The target was the bacterial regulatory protein RecX.

Target sequence: MATDLYSRLMNYAFNALSRRALTEFEMRDKLLKRYAKIQGSSGSTSELSVDQDIIADVCSRLRELNLINDEKYLENFISTKTNLQAIGKFGVFNKLRGKGISKEIFDRVWESSDISESAILDRACEDFERKKGAINGSQKQKERLMRYLAARGLPPALIYKKIREGLQEE

Starting binder sequence: MSEKLKELIEELRELLKSKDPENKEKVKEKLKEIKKEIGDKPLEFAKVNNPEGEKVIAVAVFDKETGRFIPLGQMTLEQMKEYL

Predicted complex (target, then binder):
Amino acid sequence: MATDLYSRLMNYAFNALSRRALTEFEMRDKLLKRYAKIQGSSGSTSELSVDQDIIADVCSRLRELNLINDEKYLENFISTKTNLQAIGKFGVFNKLRGKGISKEIFDRVWESSDISESAILDRACEDFERKKGAINGSQKQKERLMRYLAARGLPPALIYKKIREGLQEE
Amino acid sequence: MSEKLKELIEELRELLKSKDPENKEKVKEKLKEIKKEIGDKPLEFAKVNNPEGEKVIAVAVFDKETGRFIPLGQMTLEQMKEYL
């Protein structure tokens, strides 16, 4: 019978992954909630016992087949946020809130990615100028740039260095 | 899952890791062997997002010994067209 509990949870996992990539924590959370709905529809929610072994079996199989993998998820997440959105390290880690990624794992993958926050800052400045106009020494524009860079989680020391050195487009 | 089916699944997984064109016929033959072990049950395919953010095809089979739906691996859309 293709409707046993493991198969129902695995099909649910595939449906979740069809929408977007997930961390192991996100997948486990979704499977726990689905498990509760399956078991709770029998009418006794106060006495539900979550079978952690079946959820672990589903997650273990997904990991084995590389359908979930937190390090690879993180590598792609970091690359996307830094290269396409010009977001600094602190900003990227903040965007991982609730995804179950530890600071230890994040720091390890970040360091192995060999990323220059100075290069990210330069790209962010280019993006700002495309959207907001050239920066030509106006104090008001410098303040807007400073807020723009800070919102992306770039290091204050790098922001101040960029502003102090001037952004002459000559 | 039978020991024979476990061995066939592992061999398929190793073949799918390689992009060697010579593996195309080996993959087809391995899929036929797996099909023989699972009987008339169809292979199931699902388009999913892998951890790298790519759309891939997850392949699964019904294991009649356990009654479970067993994922076998993933392949690209290009691999699916070439191997199946």

All structures and outcomes described here were computed predictions of the interface, and none was measured in a laboratory.

The first mutant of the binder, A58->L/R68->K, was predicted to weaken binding. On strand 2, leucine lay against RecX F14 as alanine had. On strand 3, lysine gave up arginine's packing against RecX Y6 and only grazed RecX S7. Binder F69 and P71 also lost some packing, suggesting that this strand had shifted, although either substitution could have been responsible. The starting design remained the parent sequence.

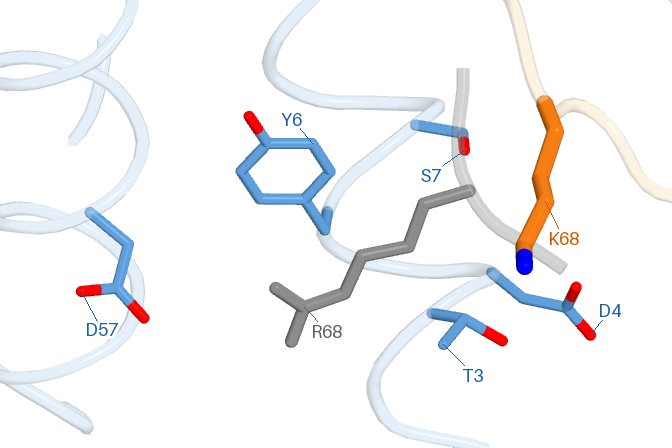
R68->K beside RecX D4, Y6 and S7, with the old side chain in gray, the new one in orange and target residues in blue. Throughout, dashed lines are the polar contacts of just the one model drawn; the description keeps to bonds found in a majority of the models.

R68->K/P71->N was predicted to be strongly deleterious. In the parent sequence, P71 on strand 3 rested against RecX M10, F14, R61 and L65, and its backbone hydrogen-bonded to RecX R61. The mutant could not be placed reliably on the target. A polar amide probably suited this largely hydrophobic patch poorly, though its effect was not separated from that of replacing binder R68.

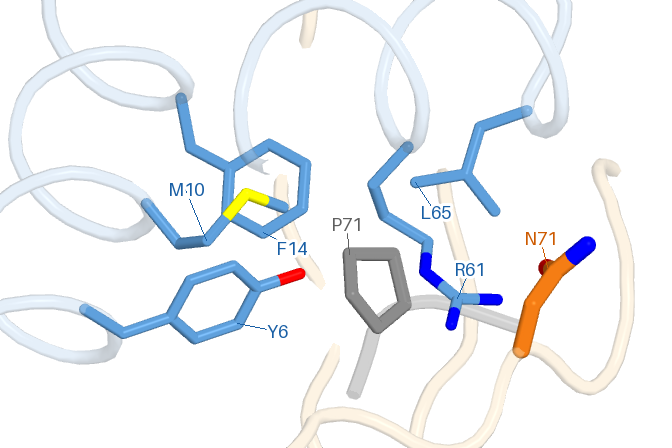
P71->N with RecX M10, F14, R61 and L65.

A large destabilization of the complex was predicted for G53->L/I70->K. Binder G53 on strand 2 had only brushed RecX N76, as I70 on strand 3 had brushed RecX R61, yet the mutant had no dependable binding mode. Such light contacts did not explain the result. Leucine may have strained a backbone suited to glycine, or lysine may have been repelled by RecX R61.

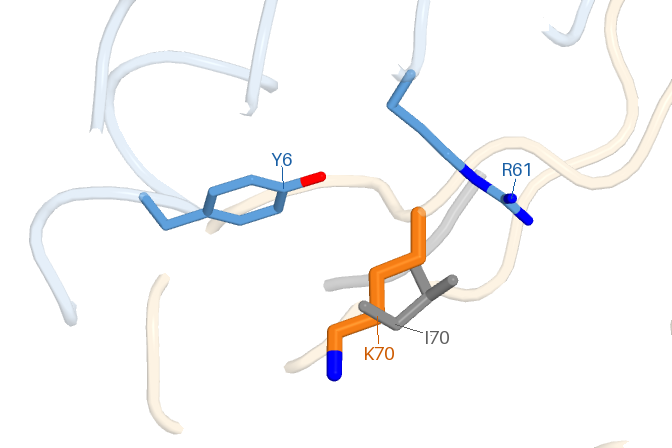
I70->K, superimposed on the parent pose, near RecX Y6 and R61.

V48->Y/F69->S was predicted to weaken binding greatly. Binder V48 on strand 1 had fitted against RecX F14 and L17, while binder F69 had met RecX S7 through packing and a backbone hydrogen bond. The position of the mutant was uncertain. Tyrosine may have been too bulky for the valine site, and serine removed much nonpolar surface from strand 3.

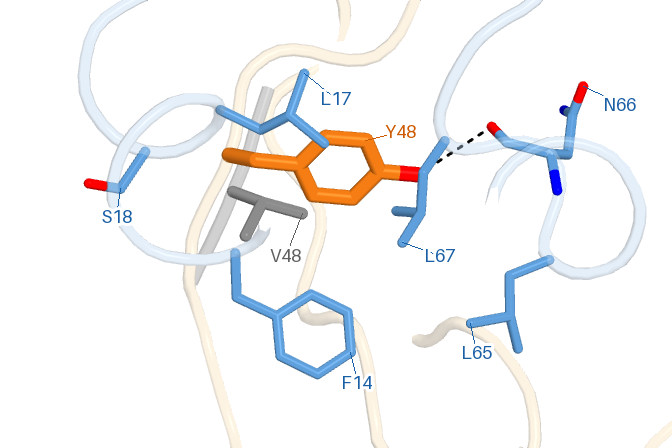
V48->Y among RecX F14, L17, S18 and L67.

The mutant I70->V/Q74->M was predicted to be deleterious. Valine lost the marginal contact with RecX R61. Further along strand 3, methionine packed against RecX L65 and L67 but could not reproduce glutamine's hydrogen bonds to the backbone of RecX L65 and N66. Binder P71 also stopped packing against RecX R61. The added nonpolar contact apparently did not compensate for these losses.

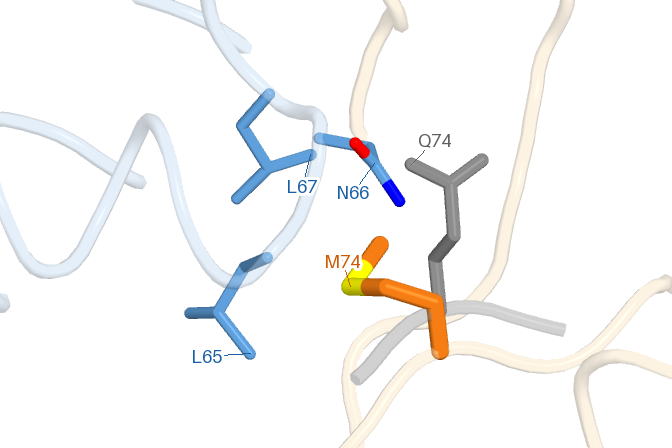
Q74->M alongside RecX L65, N66 and L67.

F69->W/I70->A/P71->D was predicted to destabilize the complex severely. These consecutive strand 3 residues had spanned the target surface from S7 to L65, and no credible arrangement emerged without them. Placing a carboxylate against RecX M10 and F14 was a plausible cost, since burying a charge strips away its water, but the other substitutions may also have contributed.

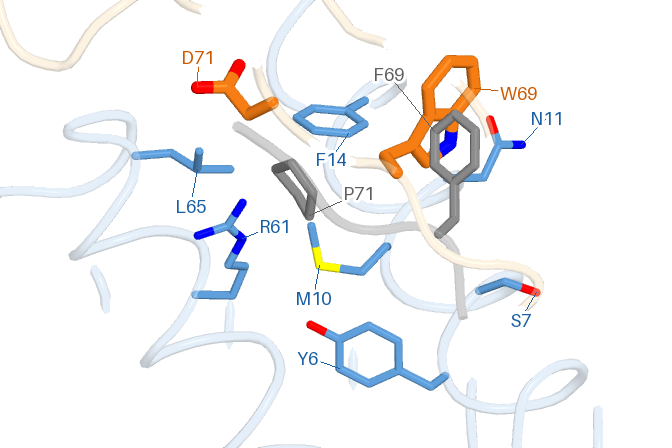
F69->W and P71->D with RecX S7, M10, F14, R61 and L65.

Weaker binding was predicted for N49->E/R68->K/P71->L. On strand 1, glutamate kept the main-chain hydrogen bond with RecX L17, but exchanged asparagine's bonds to the backbone of RecX L17 and S18 for bonding to that of RecX A21. Binder K68 again failed to pack against RecX Y6. Leucine preserved proline's packing partners but lost the backbone hydrogen bond to RecX R61. The survival of a defined interface suggested that position 71 tolerated a nonpolar replacement better than a polar one.

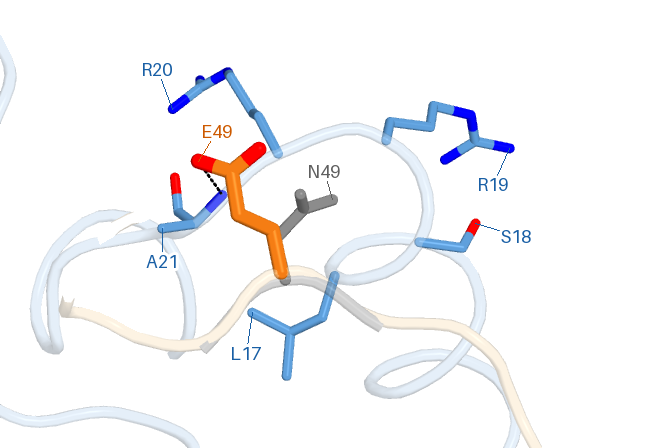
N49->E beside RecX L17 through A21.

P51->K/F62->W was predicted to be highly deleterious. Binder P51, in the loop after strand 1, had nestled against RecX N66, L67, I68, N69 and K72, whereas F62 on strand 2 had no persistent target contact. The mutant found no well-defined site. A long, positive side chain near RecX K72 may have been unfavorable, or tryptophan may have disturbed the binder's fold.

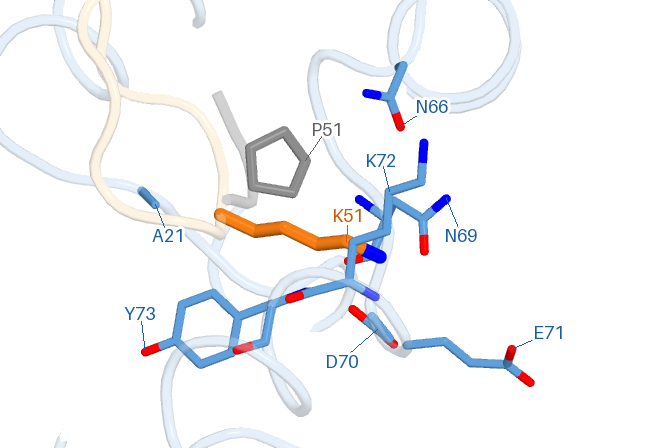
P51->K, superimposed on the parent pose, near RecX N66, N69, K72 and Y73.

P51->L/F62->W was predicted to weaken binding sharply, and its placement was likewise unresolved. Because leucine is uncharged, repulsion alone could not account for both results. Loss of proline's compact, rigid ring against the RecX loop offered a common explanation, but so did the shared F62->W.

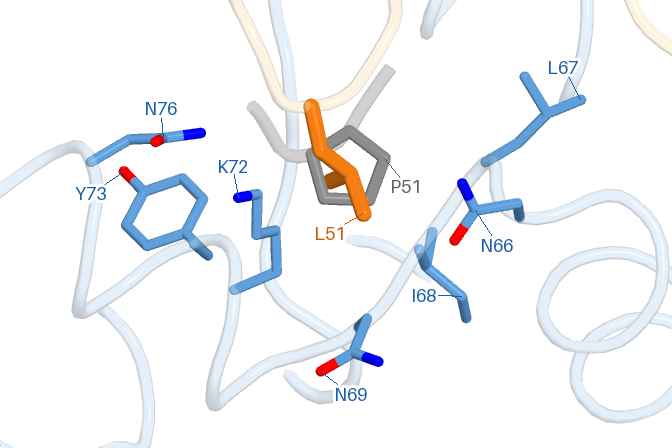
P51->L with RecX N66 through N69 and K72.

The mutant R13->A/F69->M was predicted to strengthen binding. Alanine on helix 1 removed a salt bridge with RecX E64, but also a positive charge close to RecX R61. Methionine retained the backbone hydrogen bond to RecX S7 and packed against RecX M10, N11 and F14, suggesting that its flexible chain followed this helix better than the aromatic ring had. Elsewhere, binder P71 lost packing with RecX L65, and binder K19 approached the similarly charged RecX K72. Neither substitution was tested alone, and both entered the parent sequence.

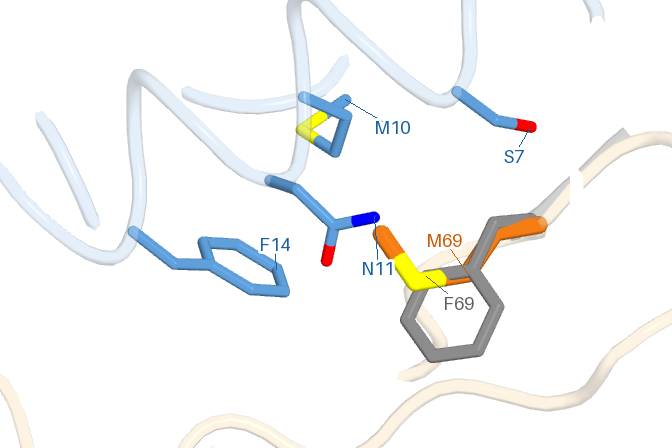
F69->M against RecX S7, M10, N11 and F14.

For N50->V/E52->N/R68->L, the prediction was a much less stable complex. Binder N50 on strand 1 had only skimmed RecX A21 and N66. Loop residue E52 had hydrogen-bonded to RecX N66 and leaned on RecX K72, while binder R68 had formed a salt bridge with RecX D4 and packed against RecX Y6. The new contacts could not be assigned reliably, but the removal of charges complementary to the target was a plausible cause.

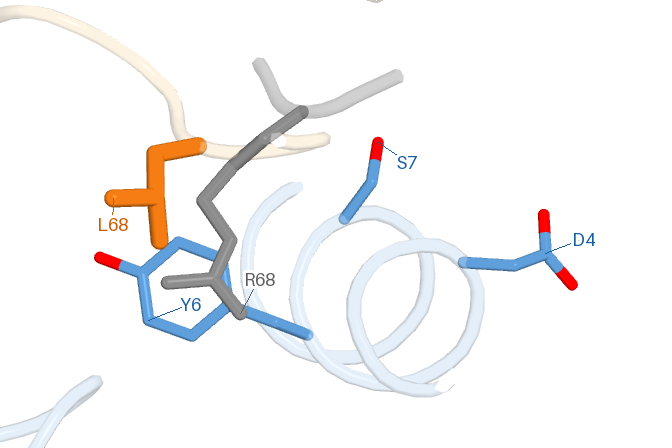
R68->L near RecX D4, Y6 and S7.

N50->D/M69->L was predicted to destabilize the complex. Aspartate made the same faint contacts as asparagine, and leucine kept methionine's partners while adding packing against RecX S7. Binder P51 lost its packing with RecX K72, binder E52 exchanged hydrogen bonding with RecX N66 for a backbone bond to RecX N76, and binder K55 bonded to the backbone of RecX S18. These mixed changes gave no clear explanation.

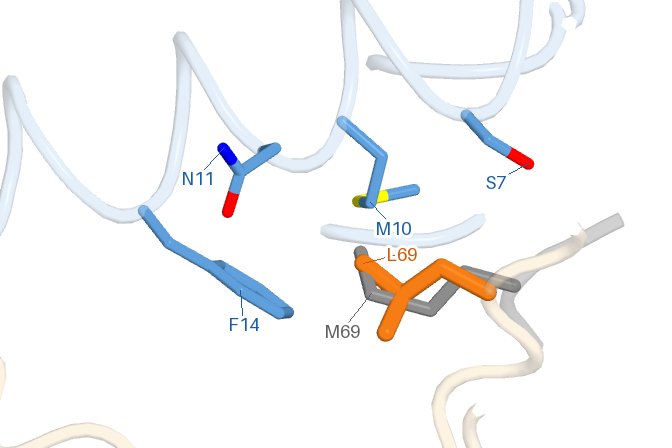
M69->L beside RecX S7, M10, N11 and F14.

I38->L/N49->F/F62->T was predicted to be beneficial. Phenylalanine lacked asparagine's side-chain hydrogen bonds but kept the main-chain bond with RecX L17, and it extended the packing from RecX R20 and A21 to include S18 and R19. Binder E52 gained a backbone hydrogen bond to RecX N76. Positions 38 on helix 2 and 62 on strand 2 had no lasting target contact before or after. Broader coverage by the ring was therefore the most direct explanation, although effects within the binder remained possible. All three substitutions were carried forward.

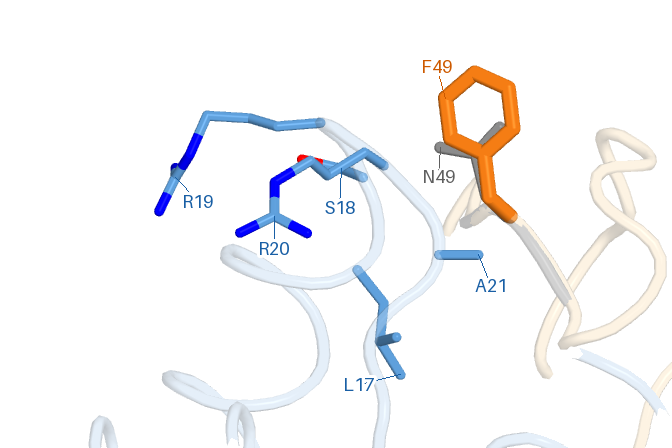
N49->F along RecX L17, S18, R19, R20 and A21.

P42->V/L84->Q was predicted to stabilize the complex. Neither position 42 on strand 1 nor position 84 at the C terminus engaged the target consistently with either side chain, and binder P71 lost packing against RecX F14. The contacts thus did not explain the gain, which may have arisen within the binder's fold. This mutant became the parent sequence.

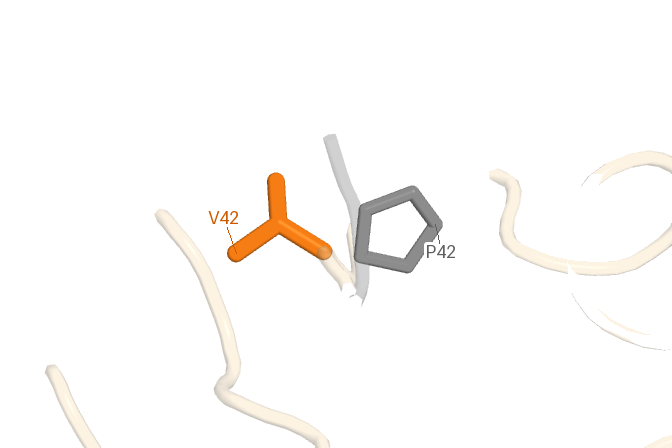
P42->V, with no target residue close enough to be drawn.

Much weaker binding was predicted for F49->Q/P71->E/L72->R. Binder F49 had covered RecX S18 through A21, binder P71 had rested on RecX M10, and its neighbor L72 had lightly touched RecX R61 and L65. With all three made polar or charged, no trustworthy complex was obtained. The result was consistent with a need for a nonpolar residue at position 71, without isolating it.

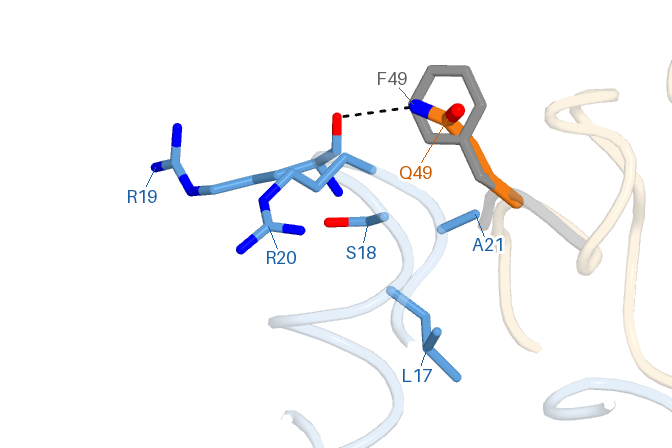
F49->Q next to RecX L17 through A21.

The mutant V56->F/M69->L was predicted to be strongly deleterious. On strand 2, phenylalanine lost valine's glancing contact with RecX L67. Leucine maintained the interactions with RecX S7, M10 and F14, but binder A46 no longer packed against RecX F14. The larger ring may have displaced the sheet, although M69->L had also appeared in an earlier unfavorable mutant.

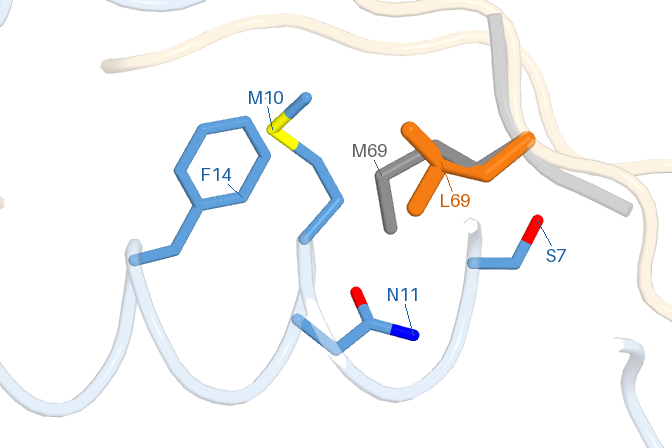
M69->L with RecX S7, M10, N11 and F14.

P51->N/G73->L was predicted to destabilize the complex greatly. Asparagine kept much of proline's packing and formed main-chain hydrogen bonds with RecX N66, L67 and Y73, while position 73 on the binder's strand 3 still only grazed RecX L65. Binder N50 and P71 gained packing, but binder E52 lost its salt bridge with RecX K72 and binder A46 its packing with RecX F14. The contacts explained the size of the effect poorly, and the loss of proline's restraint on the loop may have mattered more than the new bonds.

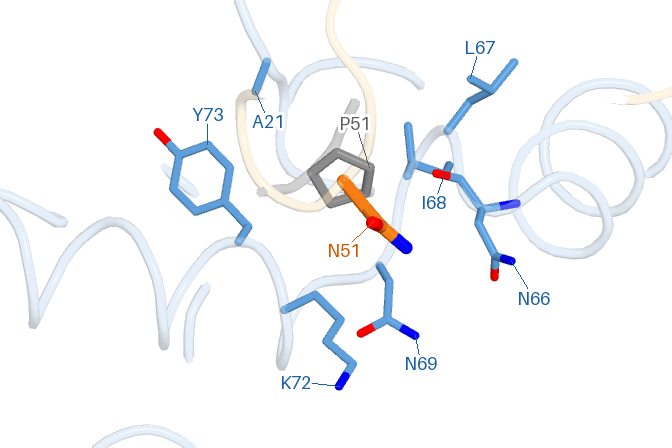
P51->N among RecX N66 through N69, K72 and Y73.

The best design overall was R13->A/I38->L/P42->V/N49->F/F62->T/F69->M/L84->Q. Its interface was modelled with confidence, and it was predicted to bind far better than the starting design.

Final binder sequence: MSEKLKELIEELAELLKSKDPENKEKVKEKLKEIKKELGDKVLEFAKVFNPEGEKVIAVAVTDKETGRMIPLGQMTLEQMKEYQ

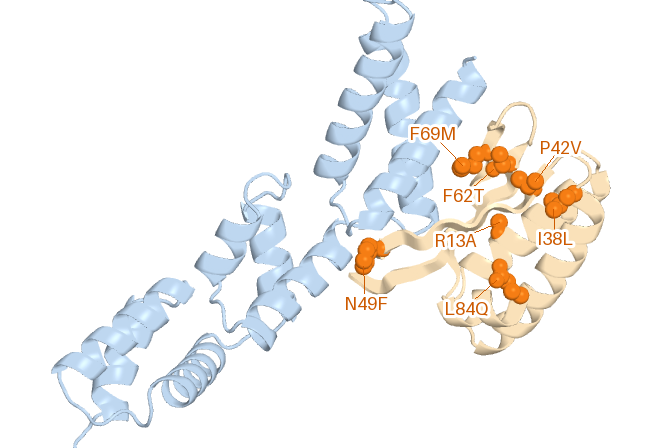
The final complex, with RecX in pale blue, the binder in pale orange and side chains that differ from the start as orange spheres.

Taken together, the predictions favored a binder that presented nonpolar side chains to RecX M10, F14 and L17 and held the surrounding surface with hydrogen bonds involving the backbone. The small binder residues A46, V48 and A58 gathered around RecX F14, a flexible methionine at 69 reached RecX M10 and F14, and proline at 71 met RecX M10. An aromatic ring at binder position 49 covered RecX S18 through A21, and proline at 51 fitted the RecX loop from N66 to N69. Among polar residues, the favored designs retained E52 opposite RecX K72, Q74 for bonding to the backbone of RecX L65 and N66, and arginine at 68.

The predictions disfavored mutants that replaced binder P51, P71 or R68, and polar or charged residues at 71 accompanied especially large losses. Bulkier residues at 48, 53, 56 or 58, replacements of I70, and serine, tryptophan or leucine at 69 also occurred only in unfavorable mutants. Because every mutant combined substitutions, these preferences for individual binder positions remained inferences.